A nanobody against a bacterial GTP-binding protein

The starting design is a nanobody that rests all three of its binding loops, CDR1 to CDR3, on a largely helical face of a bacterial GTP-binding protein. Every structure and binding effect described here is computed, not measured.

Target sequence, possibly one domain of the protein: MFGESHDLLHEFPEHKERIHQLKMENHHFARLFTQYDELEHEIHRIQQGIETPSDETVENLKKQRLYLKDQLLAMINQH

Starting nanobody: QVQLQESGGGLVMTGGSLRLSCAVSGRTEDLYLVAWFRQAPGKEREFVSGMFWTGGPTYSADSVKDRFTISRDKTKNTVYLQMNSLKPEDTAVYYCAAREAGRGARRVLPADYQYWGQGTQVTVSS

The predicted pose of the binder on its target:
């Protein structure tokens, strides 16, 4: 169900400890995580019908979410 | 601290074009969104066009969508607003604004933007 503000931790529970460590130790990771979280909440509000931007806007938001997710996962998988 | 400075405003005839510039300086690594707003006399400040600071897709108000284009030159930290097919109703003070993430705000609300330029006047005459 949409509405979970958790998506990265929820999707990748095996990385939970790594994600918490990175958020505390890496300012760049923390910034990107905050950006991802804000964007995820925005998309969720749209999907619930609370906000109704154009289809083009929604598609652009989803593309940015994927970009941020890829950046975050790359850092999670890094040694 | 981030500083924004607009330039490029002026007087233009209906149907003409202008390009506004917004020089962005300071600690820009935390920026999330950058946008143009405008305020016509007697009206509230309204969203015009915006983009993610890191680049990628842009977003514009329906009233300007096919006429105005926001862009950014990453090498100069300069944000532009290309305004084509100008109409008298586009007359306003145009503001550049920027914000960081984590405020839970909507991208089109002036109150949610942290950093603002001083504004540049655009006047479109018949």
């Amino acid at each position: 169900m949409f509405g979970e503000s958790h998506d990265l931790l929820h999707e990748f529970p095996e990385h939970k400890e790594r994600i918490h460590q990175l958020k505390m130790e890496n300012h760049h990771f923390a910034r990107l995580f905050t950006q991802y979280d804000e964007l995820e909440h925005e998309i969720h509000r749209i999907q619930q019908g609370i906000e109704t931007p154009s289809d083009e806007t929604v598609e652009n938001l989803k593309k940015q979410r994927l970009y941020l997710k890829d950046q975050l996962l790359a850092m999670i998988n890094q040694h | 601290q981030v500083q924004l400075q607009e330039s490029g405003g002026g007087l233009v005839m209906t149907g003409g074009s202008l390009r506004l510039s917004c020089a962005v300086s300071g600690r820009t690594e935390d920026l999330y969104l950058v946008a143009w707003f405008r305020q016509a006399p007697g009206k509230e400040r309204e969203f015009v066009s915006g983009m993610f600071w890191t680049g990628g897709p842009t977003y514009s108000a329906d009233s300007v969508k096919d006429r105005f284009t926001i862009s950014r030159d990453k090498t100069k930290n300069t944000v532009y607003l290309q305004m084509n097919s100008l109409k008298p109703e586009d007359t306003a003070v145009y503001y550049c604004a920027a914000r960081e993430a984590g405020r839970g705000a909507r991208r089109v609300l002036p109150a949610d933007y942290q950093y603002w330029g001083q504004g540049t006047q655009v006047t479109v005459s018949s």

Residues are numbered sequentially along each chain, without an antibody numbering scheme. In CDR1, D30 forms a salt bridge with target R31, and Y32 lies against target Q35 and E38. In CDR2, F52, P57 and Y59 cover target T57, N60, L61 and Q64. CDR3 meets an acidic patch, pairing R99, R106 and R107 with target E38, E51 and E42, respectively. Each step makes replacements in the best nanobody so far, called the reference, and is compared with it.

The first step is R107→V, and the variant's predicted binding is impaired. The arginine reaches from CDR3 to a salt bridge with target E42. Valine has neither its charge nor its length, and plausibly cannot span the gap. No reliable pose emerges, and the starting design remains the reference.

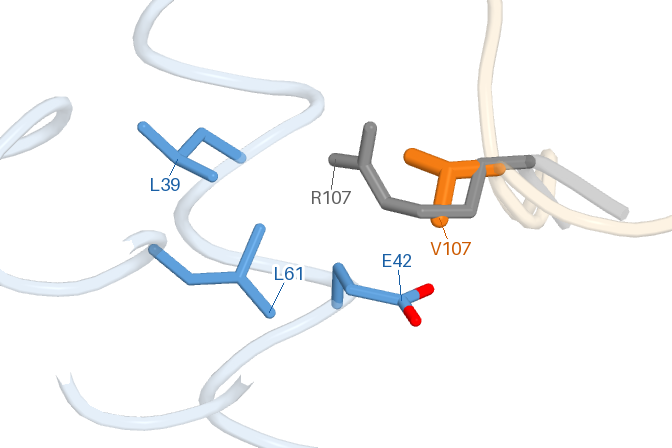
R107→V near target L39, E42 and L61, with the old side chain gray, the new one orange and target residues blue. The close-ups each come from a single predicted structure, whose polar contacts are dashed; a bond that most other predictions lack is treated as absent in the text.

With T58→R and G102→P together, the nanobody is predicted to associate less readily than the reference. T58 only grazes target N60, while the backbone of G102 hydrogen-bonds to target E38. Proline lacks an amide hydrogen and restricts the backbone, so it could disrupt that bond. The pose is uncertain, however, and neither replacement can be singled out.

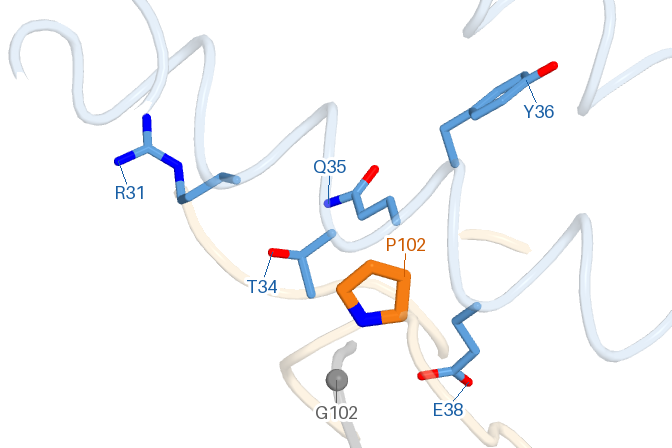
G102→P, laid onto the earlier pose, with target R31, T34, Q35, Y36 and E38.

After E29→D and R103→E, computed affinity is reduced. E29 in CDR1 makes only glancing contact with target R31, whereas R103 in CDR3 has a backbone hydrogen bond to target E38. A glutamate beside that acid may be repelled, though this paired variant has no dependable pose to show it.

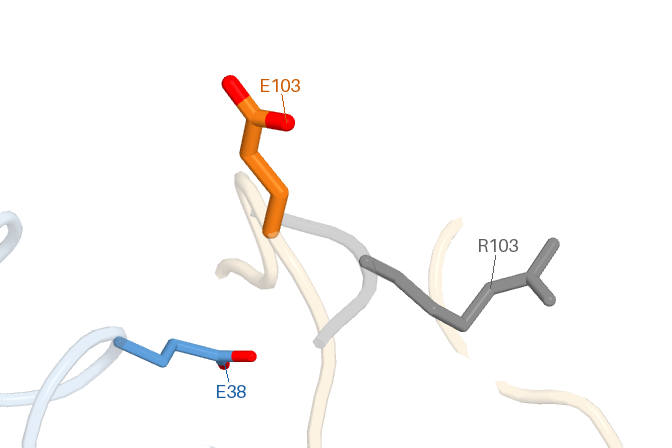
R103→E, laid onto the earlier pose, with target E38.

R99→H in CDR3 is predicted to disfavor binding. Histidine is shorter than arginine and mostly uncharged at neutral pH, making it a poor substitute in the salt bridge with target E38. Loss of that pairing is a likely cause, although the variant cannot be placed with confidence.

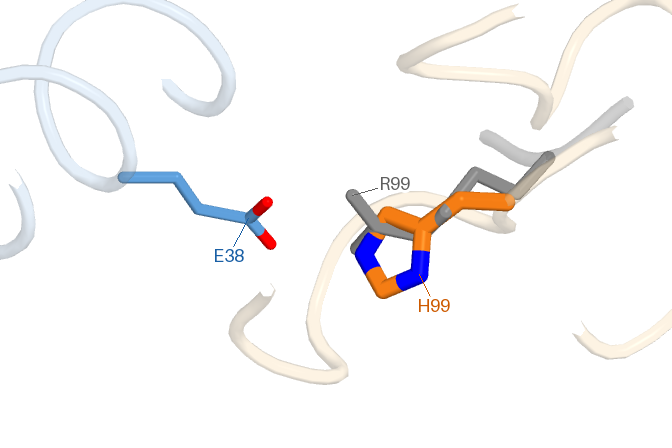
R99→H with target E38.

Applied to CDR1, L31→S is predicted to be strongly detrimental. The leucine hardly touches target Q35, and the serine variant has no trustworthy pose, so the contacts do not explain so large a loss. A hydrophobic side chain here may help hold the loop in shape.

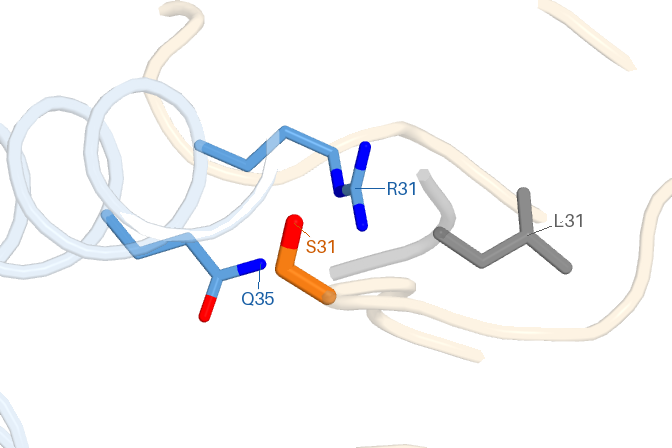
L31→S, laid onto the earlier pose, with target R31 and Q35.

The next step is Y59→F, and modelled binding is improved. The CDR2 ring lies against target T57, N60 and L61 both before and after. Removing the hydroxyl may let it settle more comfortably beside the leucine. Elsewhere, binder T58 gains a backbone hydrogen bond to target N60, and binder R107 packs against target E42 and L61. This variant becomes the reference.

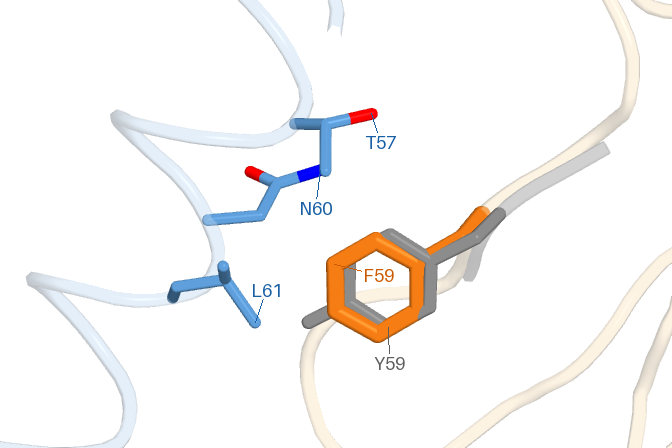
Y59→F with target T57, N60 and L61.

Carrying T54→I and A105→G, the nanobody is predicted to associate far more readily. In CDR2, threonine only brushes target Q64 and Y67, whereas isoleucine packs against target Y67 and L68, a good hydrophobic match. In CDR3, glycine keeps alanine's backbone hydrogen bond to target R45. Binder E29 and L31 engage target R31 and Q35 more closely, while the T58 bond and R107's contact with target L61 lapse. The new packing is an attractive explanation, but the credit belongs to the pair, and both are carried forward.

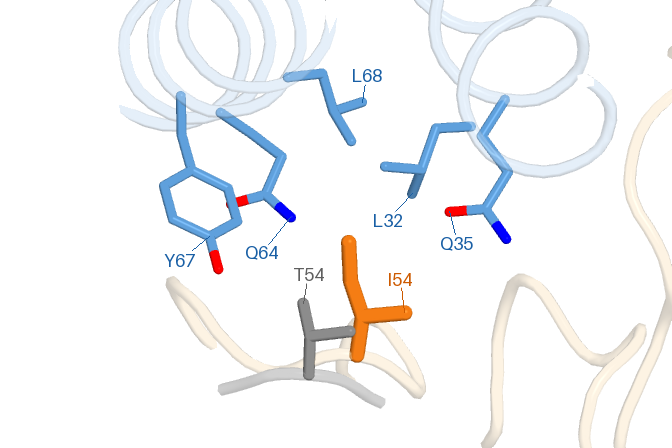
T54→I with target L32, Q35, Q64, Y67 and L68.

Following F59→W and G102→K, predicted affinity is reduced. Tryptophan holds no steady contact where phenylalanine covered target T57, N60 and L61, suggesting that the larger ring fits poorly. Lysine preserves the backbone hydrogen bond to target E38. Binder R103 gains a salt bridge with target D37, but R106 stops packing on target E51. The two effects cannot be separated, and neither replacement is kept.

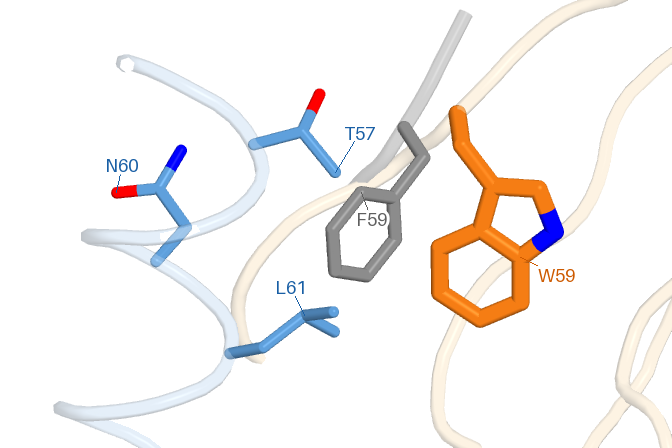
F59→W with target T57, N60 and L61.

P57→Y in CDR2 is predicted to favor binding strongly. Proline touches target N60 and Q64, and tyrosine extends that contact to K63. Its broad ring probably suits the aliphatic stems of these polar side chains. The loop also resettles: F52 adds target L39, and I54 packs on target L32 and forms a backbone hydrogen bond to Q64. Binder G55 gives up its own bond to that glutamine, and F59 leaves target T57 and N60. The variant is the new reference.

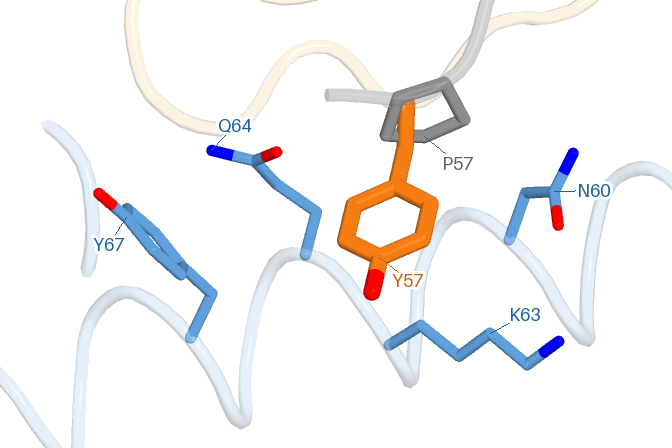
P57→Y with target N60, K63, Q64 and Y67.

In this nanobody, R107→Y is predicted to be roughly neutral. Tyrosine still packs on target E42 but loses the salt bridge and the contact with target L61. In possible compensation, binder F59 packs on target T57 and L61, and binder Y32 hydrogen-bonds to the backbone of target L39. Set beside the valine result on the starting design, this suggests that reach may matter more than charge. The reference keeps arginine.

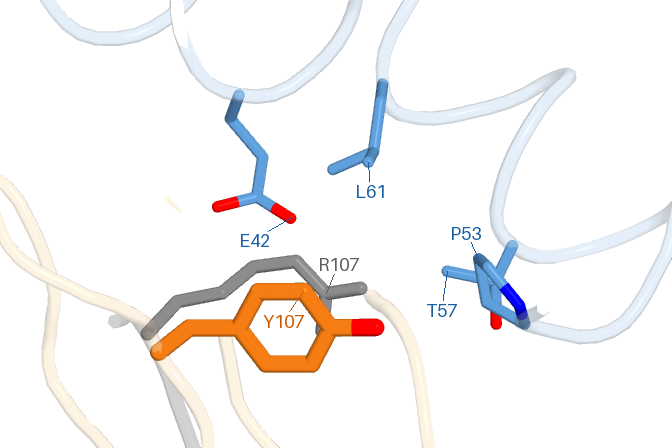
R107→Y with target E42, P53, T57 and L61.

E29→D is next made alone, and computed binding is essentially unchanged. The shorter acid loses its packing on target R31 but retains the backbone hydrogen bond. This points to R103→E as the likelier cause of the earlier paired loss, although the reference has since changed. Glutamate stays.

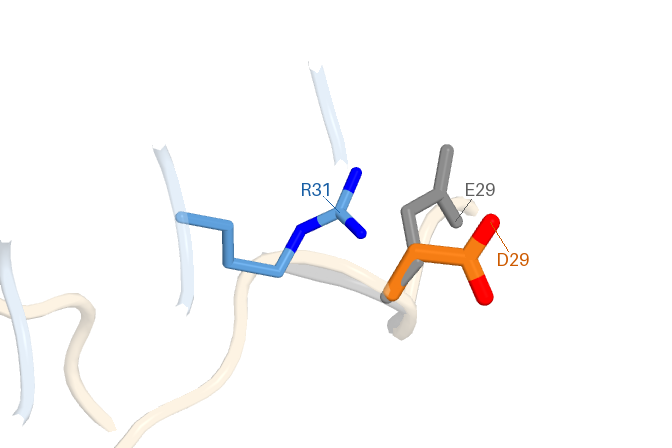
E29→D with target R31.

The variant with F52→S and G104→R is predicted to associate far less readily. F52 spans target L39, L61 and Q64, a largely hydrophobic surface that serine is too small and polar to cover. G104 scarcely meets target E38, but arginine could restrict CDR3 where glycine lets it bend. Either replacement may contribute, and no convincing pose is found.

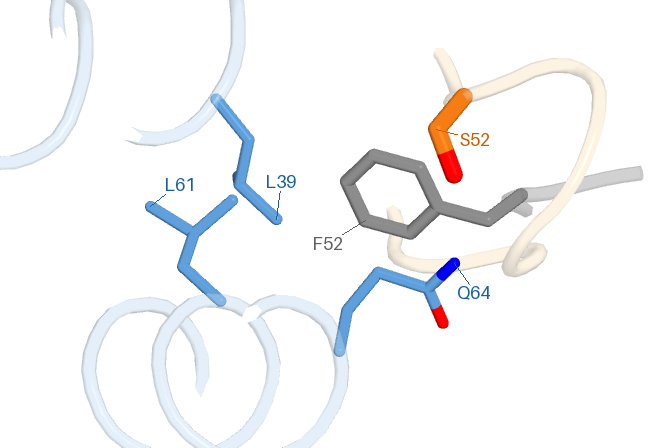
F52→S with target L39, L61 and Q64.

After I54→F, modelled affinity is about the same. Phenylalanine keeps the packing on target L32 and the backbone hydrogen bond to Q64, and also reaches target H28. Binder R27 now sits close to the like-charged target R31, which may offset the added contact. The reference is retained.

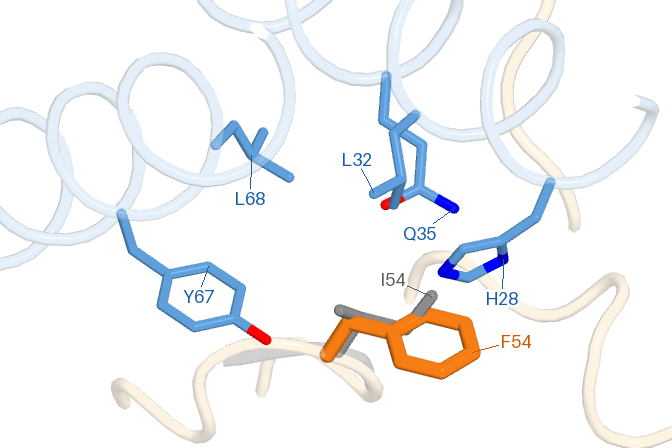
I54→F with target H28, L32, Q35, Y67 and L68.

Together, L31→V and I54→L have a neutral predicted influence. Valine loses the backbone hydrogen bond to target Q35 and only skims that residue. Leucine at 54 keeps its bond to target Q64 but leaves L32, and binder R27 again approaches target R31. Unlike serine, valine keeps binder position 31 hydrophobic, which may be why it is tolerated. Neither replacement is adopted.

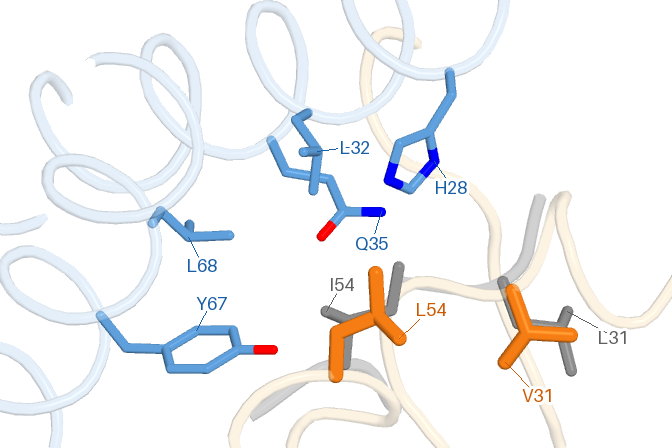
I54→L and L31→V with target H28, L32, Q35, Y67 and L68.

Applied alone, I54→L is predicted to be neutral. The backbone hydrogen bond to target Q64 again survives while packing on target L32 disappears, so that particular contact seems dispensable. The reference keeps isoleucine.

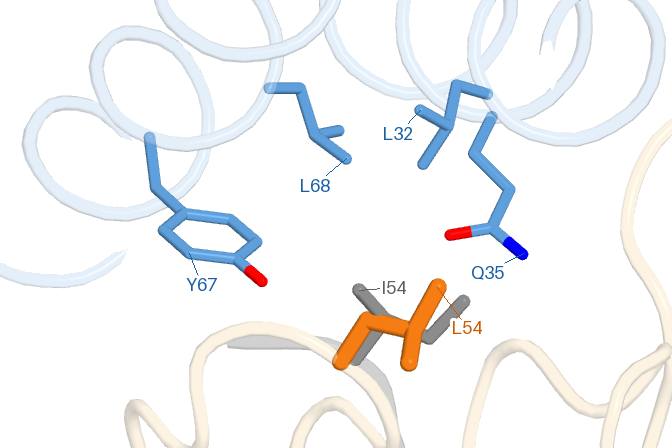
I54→L with target L32, Q35, Y67 and L68.

With Y57→D, predicted binding is greatly impaired. Tyrosine lies across target N60, K63 and Q64, whereas aspartate makes no lasting contact with the target. A short, strongly hydrated acid presumably cannot replace the ring's packing surface, even at a site that includes a lysine. Tyrosine stays.

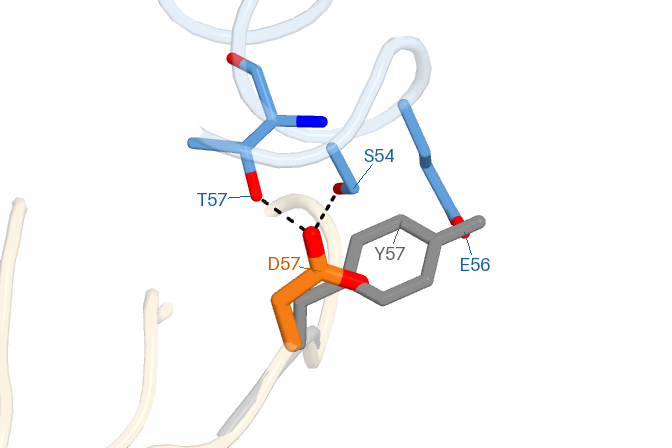
Y57→D, with the old binder laid onto the new pose, and target S54, E56 and T57.

The best design overall carries T54→I, P57→Y, Y59→F and A105→G. It is predicted to bind far better than the start, with a confidently modelled interface.

Final nanobody: QVQLQESGGGLVMTGGSLRLSCAVSGRTEDLYLVAWFRQAPGKEREFVSGMFWIGGYTFSADSVKDRFTISRDKTKNTVYLQMNSLKPEDTAVYYCAAREAGRGGRRVLPADYQYWGQGTQVTVSS

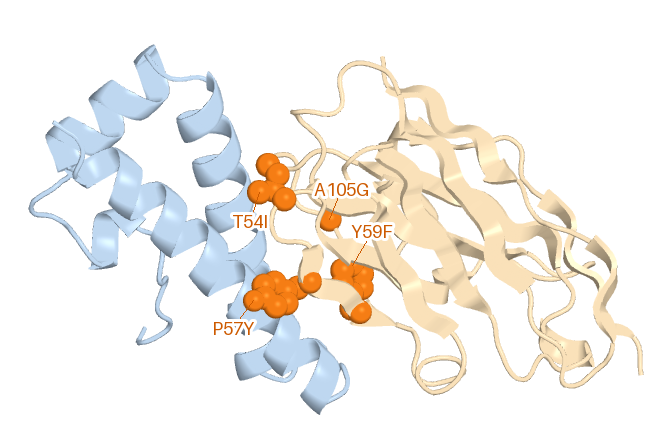
The final complex, with the target pale blue, the binder pale orange and side chains that differ from the start as orange spheres.

For this target, the predictions favor hydrophobic and aromatic side chains in CDR2. The clearest preference is for tyrosine at binder position 57, across target N60, K63 and Q64. F52 covers target L39, L61 and Q64, and position 54 accepts isoleucine, leucine or phenylalanine about equally. Phenylalanine is preferred to tyrosine at 59, though it is not among the final design's main contacts.

Against the acidic patch, the predictions favor keeping R99 and the G102 backbone bond to target E38, with a long side chain, arginine or tyrosine, at 107 beside target E42. Binder R106 pairs with target E51 and D30 with target R31, though neither is varied. CDR1 favors a hydrophobic residue at 31 and accepts either acid at 29.

The replacements to avoid, by these predictions, are serine at binder position 31, aspartate at 57, histidine at 99 and valine at 107. Serine at 52, tryptophan at 59, proline at 102 and glutamate at 103 are also suspect, but each is seen only alongside another replacement.